Student: An aspartate stands out in this site, an acid among the leucines and isoleucines of a strand. The target is a response regulator from Methanobrevibacter arboriphilus: MSKNILIVEDDKFTGIDLKNKLESLNYKVIDIVPTGEEGINIAIEKRPDLILIDLVLKGNDSGIEVSKKY

The starting minibinder is: DEYEPLSPKEKKALEEKEKEMEKELAKRGVKLKSAEFFKLKGILALILFAELEKTGDPFVFHIILRQKGKKEVPVAEVDKNGNITFIMVPLN

Backbone model:
């Protein structure tokens, strides 16, 4: 059963909104970090049960694109 | 329970994320051994099976890829058997 969540989100308002909603559902958000690099560092240190990371996609499935964040 | 097929673009996106994570893990003495890619209820997910190079101790990372601009955010739970359950959390 996963309870500890690490959020990787570069938009601080979105990250805080996610944290508040997840904590209202009894998940614990152990950290919010803006980059995957920091996300990996925290994940190794604190071993969250789940990592939530943004994937930037443009358009529908036929036009899906991936943006690098680093 | 009903995993969906990955499109070529989705598979490439997951492979790129895997490579990015592998690079960062290697900097920290963690070796990526394998990865599994999933698509369930339209949500892309990735499990990284890794180990600490010095001891061989396992690291397992459960990663959910959230699409920006969606009104709902997936949250997943993984049980002891590896079963994944999604809960969609609205942002608004």

How does it meet that aspartate?

Tutor: The target's D54 forms salt bridges with binder R66 and K68. The binder's third strand pairs with target I51 to L55 through backbone hydrogen bonds, while its first helix covers target I40 and I44. All structures and binding changes here are predictions, not measurements.

Student: Binder K68, in a loop, forms salt bridges with target D10 and D54. Tell me whether K68->Y affects binding.

Tutor: It seems to: predicted binding weakens sharply, and no reliable complex emerges. Tyrosine lacks the positive charge that presumably suits these acids. The starting design remains our baseline, the best so far.

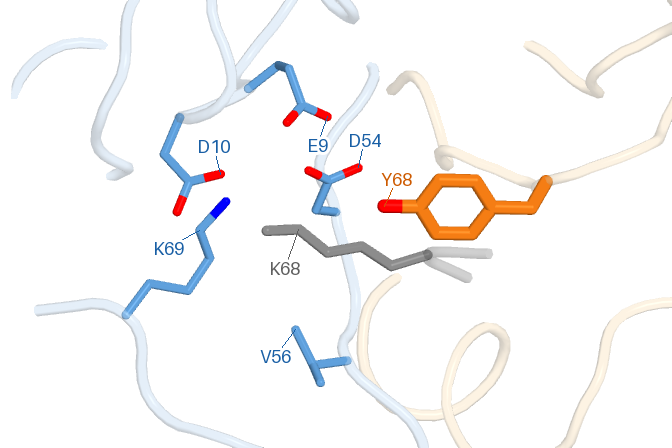
K68->Y, overlaid on the baseline's pose near target D10 and D54, with the old side chain gray, the new one orange and target residues blue. Only one of the repeated predictions is pictured each time, with dashes for its possible hydrogen bonds; the text goes by what most predictions agree on, which may be fewer bonds.

Student: In the third strand, binder F61 rests on target A43 and I51. What is the expected outcome of F61->L?

Tutor: Probably improved binding, so the edit is kept. Leucine touches only target I51, while binder F59 picks up A43 and binder A13 reaches L55. The smaller side chain may let its neighbours settle in this pose.

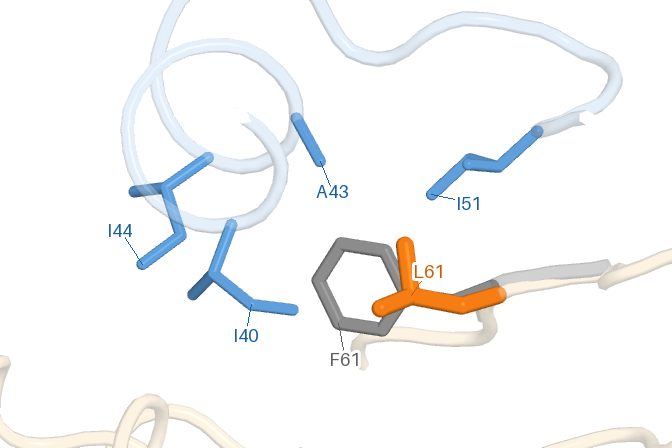
F61->L beside target I40, A43, I44 and I51.

Student: Nearby, binder F59 covers target A43, I44 and R47. Is binding diminished in the F59->L variant?

Tutor: No, it is predicted to be about the same, and the baseline stands. Leucine retains only R47, and binder R28 gains a salt bridge with target E37. Either that compensates or the ring's extra reach matters little.

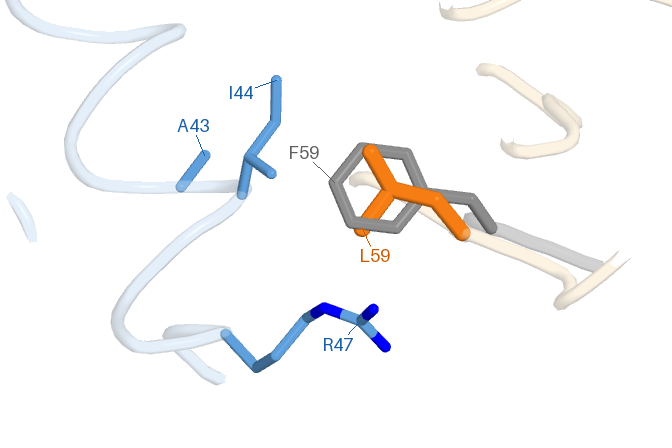
F59->L beside target A43, I44 and R47.

Student: Binder K9, in the first helix, lies against target L57 and G59. Tell me whether K9->L affects binding.

Tutor: It doesn't appear to in the model, so lysine stays. Leucine still touches target L57, suggesting that this contact uses lysine's carbon chain more than its charge.

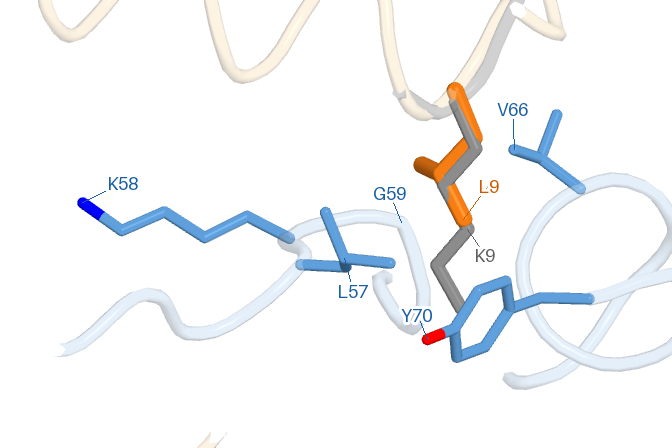
K9->L beside target L57, K58 and G59.

Student: Further along that helix, binder E24 touches target I40 and E37, which shares its charge. What should we expect from E24->L?

Tutor: Probably improved binding, and this becomes the baseline. Leucine sits against target G36, E37 and I40. It likely removes the repulsion between acids while giving I40 a nonpolar partner, though contacts also come and go elsewhere.

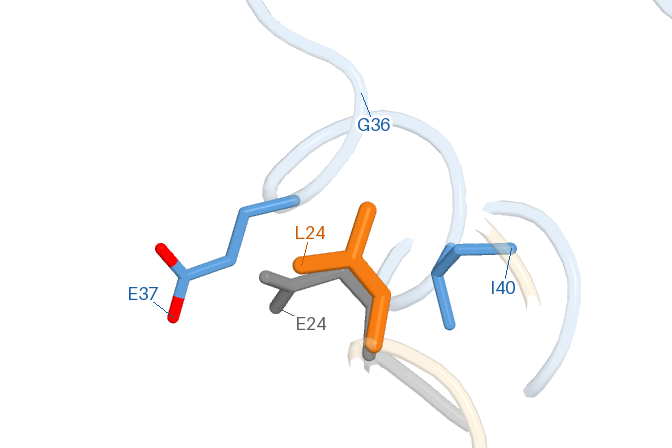
E24->L beside target G36, E37 and I40.

Student: Binder D1 has no lasting target contact, while helical R28 hydrogen-bonds to target N41 and leans on N41 and I44. Is binding diminished by D1->S + R28->N?

Tutor: Yes, the prediction is weaker, and both edits are dropped. Asparagine keeps the hydrogen bond and the I44 contact but no longer packs against N41. Its shorter reach could be responsible, although the edits cannot be separated.

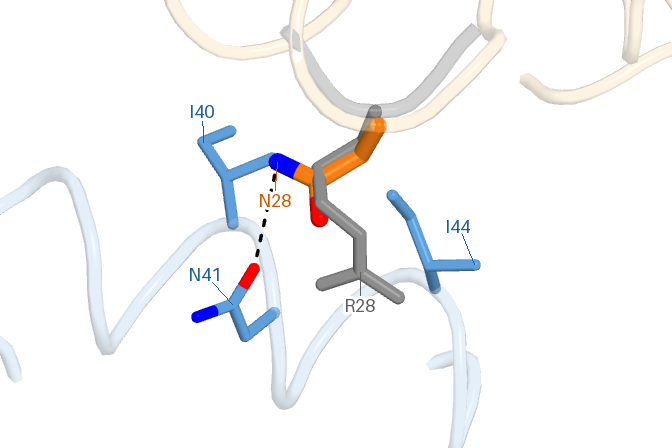
R28->N beside target I40, N41 and I44.

Student: Binder A13, also in the first helix, touches target L55. Tell me whether A13->L affects binding.

Tutor: It seems to: modelled binding weakens, so alanine stays. Leucine only grazes target L55 and I64, and binder K9 loses target K58. The extra bulk may fit poorly in this pose.

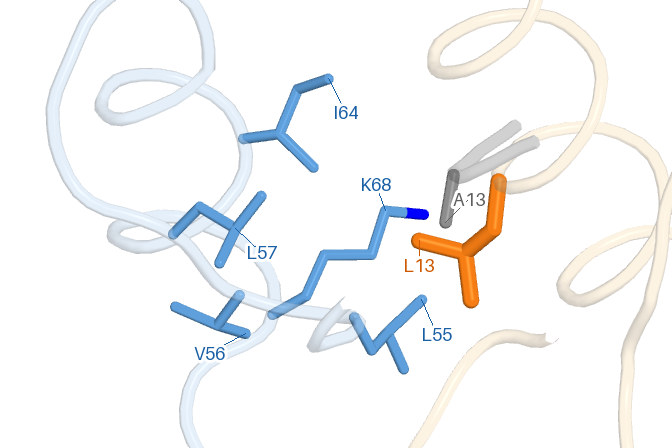
A13->L beside target L55, L57 and I64.

Student: Binder F59 covers target A43, I44 and R47, and binder H62 pairs its backbone with target I51. What is the expected outcome of F59->Y + H62->K?

Tutor: Probably much weaker binding, with no dependable pose, so neither is kept. A hydroxyl could be awkward on that largely nonpolar patch, or lysine could disturb the paired strands. This trial cannot tell us which.

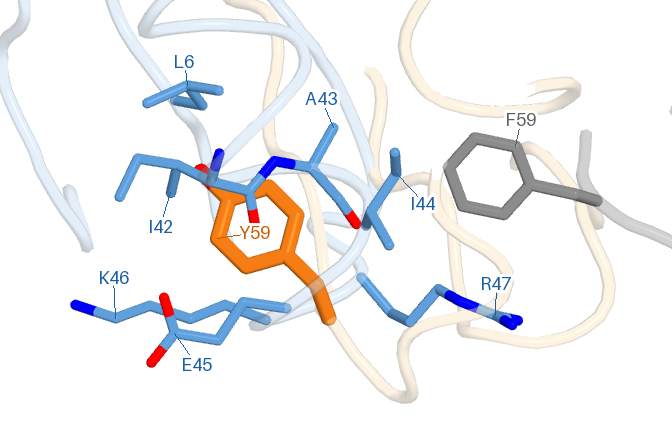
F59->Y, overlaid on the baseline's pose near target A43, I44 and R47.

Student: With binder L24 now in place, F59 has those same partners. Is binding diminished by F59->L?

Tutor: No, it is predicted to be essentially undiminished, and the baseline stays. Leucine again keeps only target R47. No new salt bridge appears this time, which suggests the ring itself is dispensable.

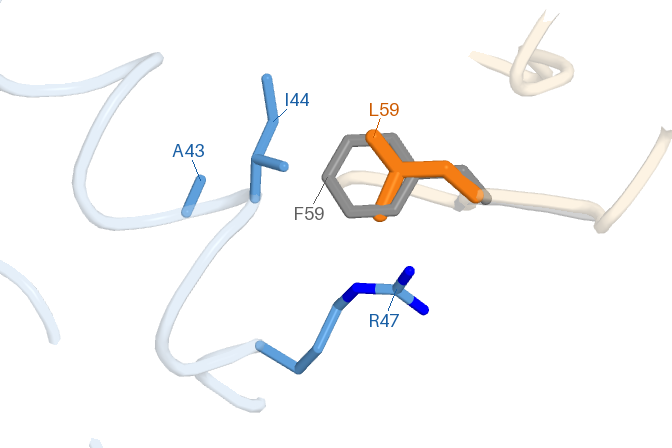
F59->L beside target A43, I44 and R47.

Student: Binder R66, in the third strand, forms salt bridges with target E9 and D54 and backbone bonds with I53 and L55. Tell me whether R66->K affects binding.

Tutor: It doesn't appear to in the prediction, so arginine stays. Lysine preserves those interactions, adds a hydrogen bond to target V8's backbone and lies against L52 to D54. Either positive side chain seems to serve.

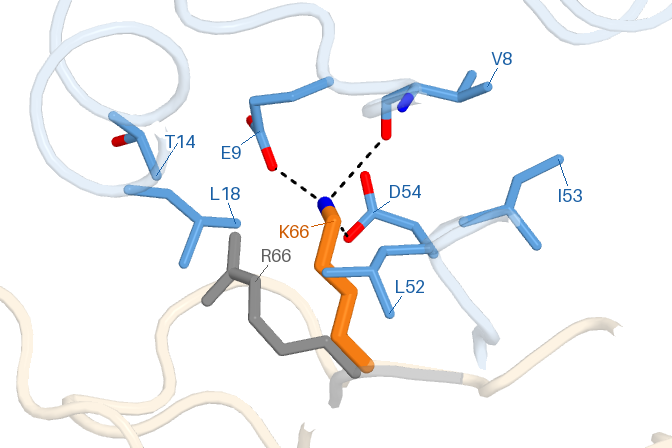
R66->K beside target V8, E9 and L52 to D54.

Student: Binder A76, in the fourth strand, just brushes target L50. What is the expected outcome of A76->I?

Tutor: Probably improved binding, and the edit is carried forward. Isoleucine only skims target Y27 and L50, so its own contacts explain little. Binder V73 gains target L22, and binder K68 packs against D54 again. Perhaps a side chain branched near the backbone steadies the strand.

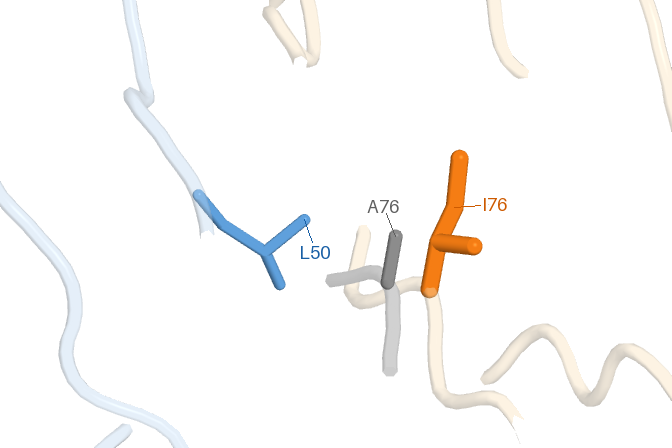
A76->I beside target L50.

Student: In this baseline, binder A13 still touches target L55. Is binding diminished by A13->L here?

Tutor: Yes, greatly in the prediction, and it is discarded. Leucine contacts target L55, but binder K9 loses L57 and K58, and binder L65 loses I53. Making room for it in this pose may displace its neighbours.

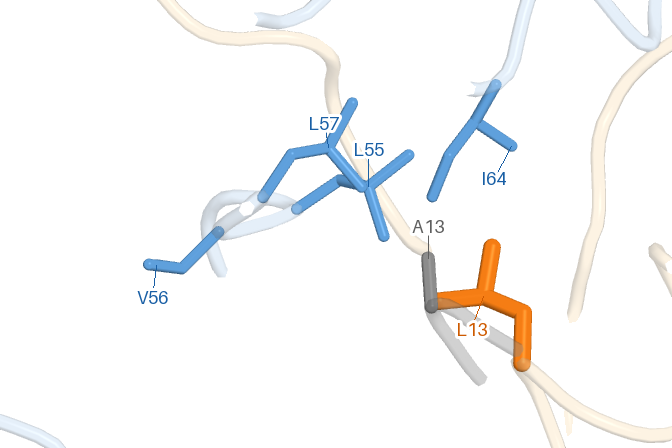
A13->L beside target L55, V56, L57 and I64.

Student: In the binder's tail, L91 rests on target D17 and L18. Tell me whether L91->M affects binding.

Tutor: It seems to: predicted binding falls steeply, with no trustworthy pose, so leucine stays. Flexible methionine may fit that helix less well, though the size of the loss is unexplained.

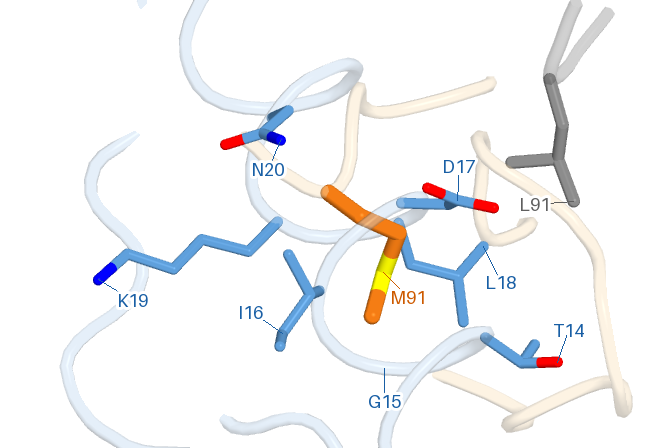
L91->M, overlaid on the baseline's pose near target D17 and L18.

Student: Binder E16, in the first helix, makes no persistent target contact. What should we expect from E16->K?

Tutor: Probably far weaker binding, and the model finds no convincing complex. Contacts don't explain this. Reversing the charge might unsettle the binder's lysine-rich helix. Glutamate stays.

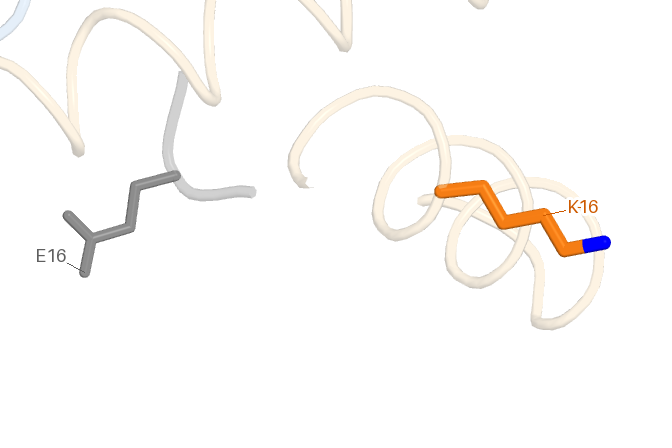
E16->K, overlaid on the baseline's pose, with no target residue close enough to draw.

Student: Binder I63, in the third strand, sits against target I51 and I53. Is binding diminished by I63->L?

Tutor: Yes, severely in the prediction, which yields no reliable pose, so isoleucine stays. The two are the same size, but isoleucine branches nearer the backbone and favors strands. That shape may matter where the chains pair.

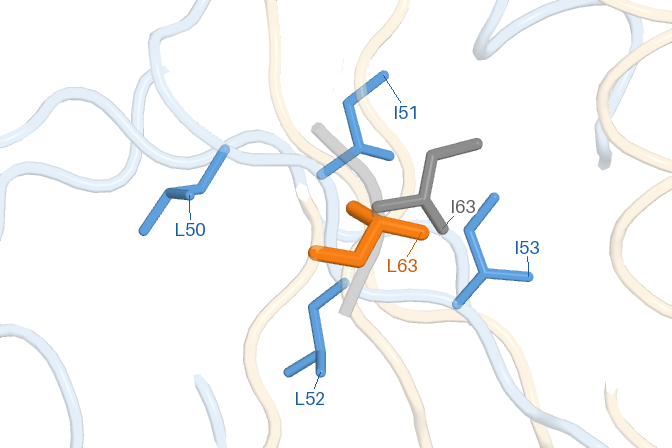
I63->L, overlaid on the baseline's pose near target L50 to I53.

Student: Binder L24 covers target G36, E37 and I40. Tell me whether L24->R affects binding.

Tutor: It seems to: computed binding weakens greatly, so leucine stays. Arginine touches the same residues without forming a salt bridge to E37, while binder A13 and K68 lose contacts with target L55, and binder L65 with I53. Leucine outdoes both charges, so this spot probably prefers a nonpolar side chain.

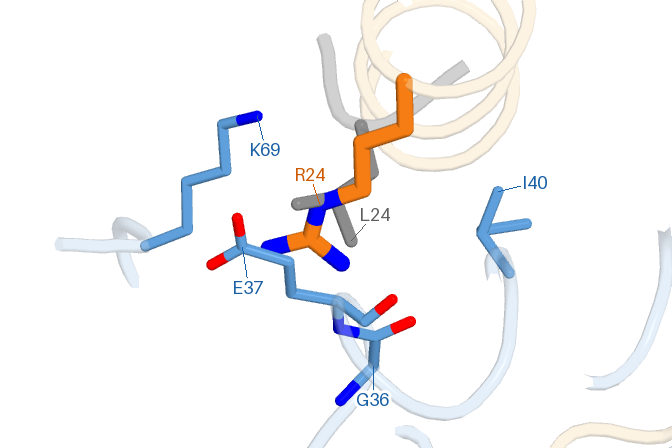
L24->R beside target G36, E37, I40 and K69.

Student: Binder K9 touches target L57 and K58, and binder P90, in the fifth strand, hydrogen-bonds through its backbone to target K21. What is the expected outcome of K9->E + P90->R?

Tutor: Probably much diminished binding, with no credible pose, and neither is kept. Arginine might repel target K21 or loosen a backbone that proline restrains, but the charge reversal at binder position 9 could equally be responsible.

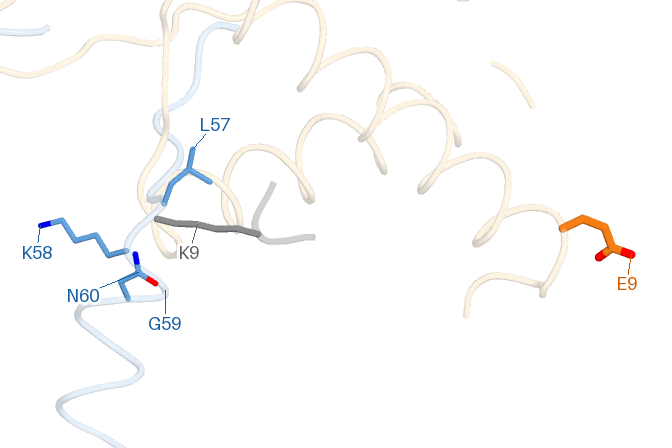
K9->E, overlaid on the baseline's pose near target L57, K58 and G59.

Student: Binder A13 touches target L55, and binder L61 touches target I51. Is binding diminished by A13->L + L61->F?

Tutor: No, it is predicted to be enhanced, and both edits are kept. The pose shifts: binder L13 now meets target V66, while F61 stays on I51. Binder K17 gains hydrogen bonds with target K68 and Y70, and binder K9 leaves L57 and K58. The shift may give leucine room it lacked before. Since A13->L alone does badly and L61->F is untested alone on this baseline, the credit belongs to the pair.

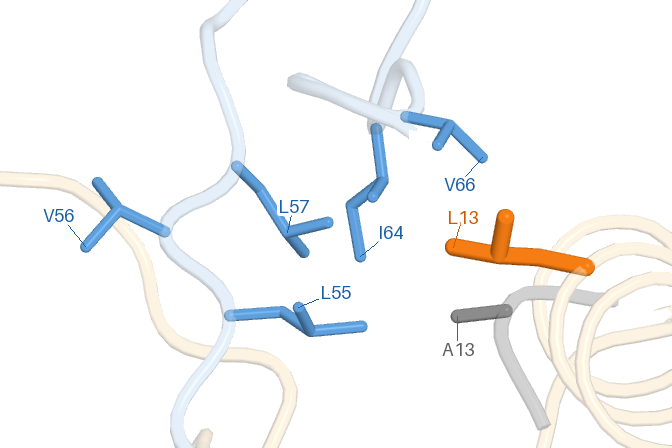
A13->L beside target L55, L57, I64 and V66.

Student: Which design is best overall?

Tutor: This last one, predicted to bind far better than the start, with a confidently modelled interface. It carries A13->L + E24->L + A76->I, with F61 restored: DEYEPLSPKEKKLLEEKEKEMEKLLAKRGVKLKSAEFFKLKGILALILFAELEKTGDPFVFHIILRQKGKKEVPVIEVDKNGNITFIMVPLN

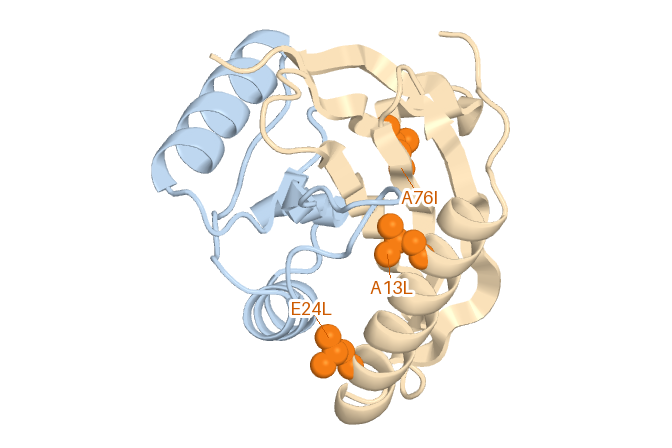
The final complex, with the target pale blue, the binder pale orange and side chains that differ from the start as orange spheres.

Student: So what does this target want from a binder?

Tutor: The predictions favor a strand paired with target I51 to L57. In the final pose, binder V60, H62, I64, R66 and K68 supply the backbone bonds, with the pairing slid about two residues from the start. Isoleucine is preferred at binder 63, against target I53. Near target D54 they favor positive charge: arginine or lysine at binder 66, and lysine at 68, although its starting salt bridges are absent from the final pose.

They also favor nonpolar cover for the target's helices: leucine at binder 24 beside E37, M21 and L25 on I40, phenylalanine or leucine at 59 near R47, and leucine at 91 on L18. Binder R28 reaches target N41 and I44, and isoleucine is favored at binder 76 despite little direct contact.

They disfavor charge at binder 24, tyrosine at 68, lysine at 16, and even the mild swaps I63->L and L91->M. Size at binder 13 and 61 is best judged jointly, since leucine at 13 is favored only alongside F61, in the shifted pose.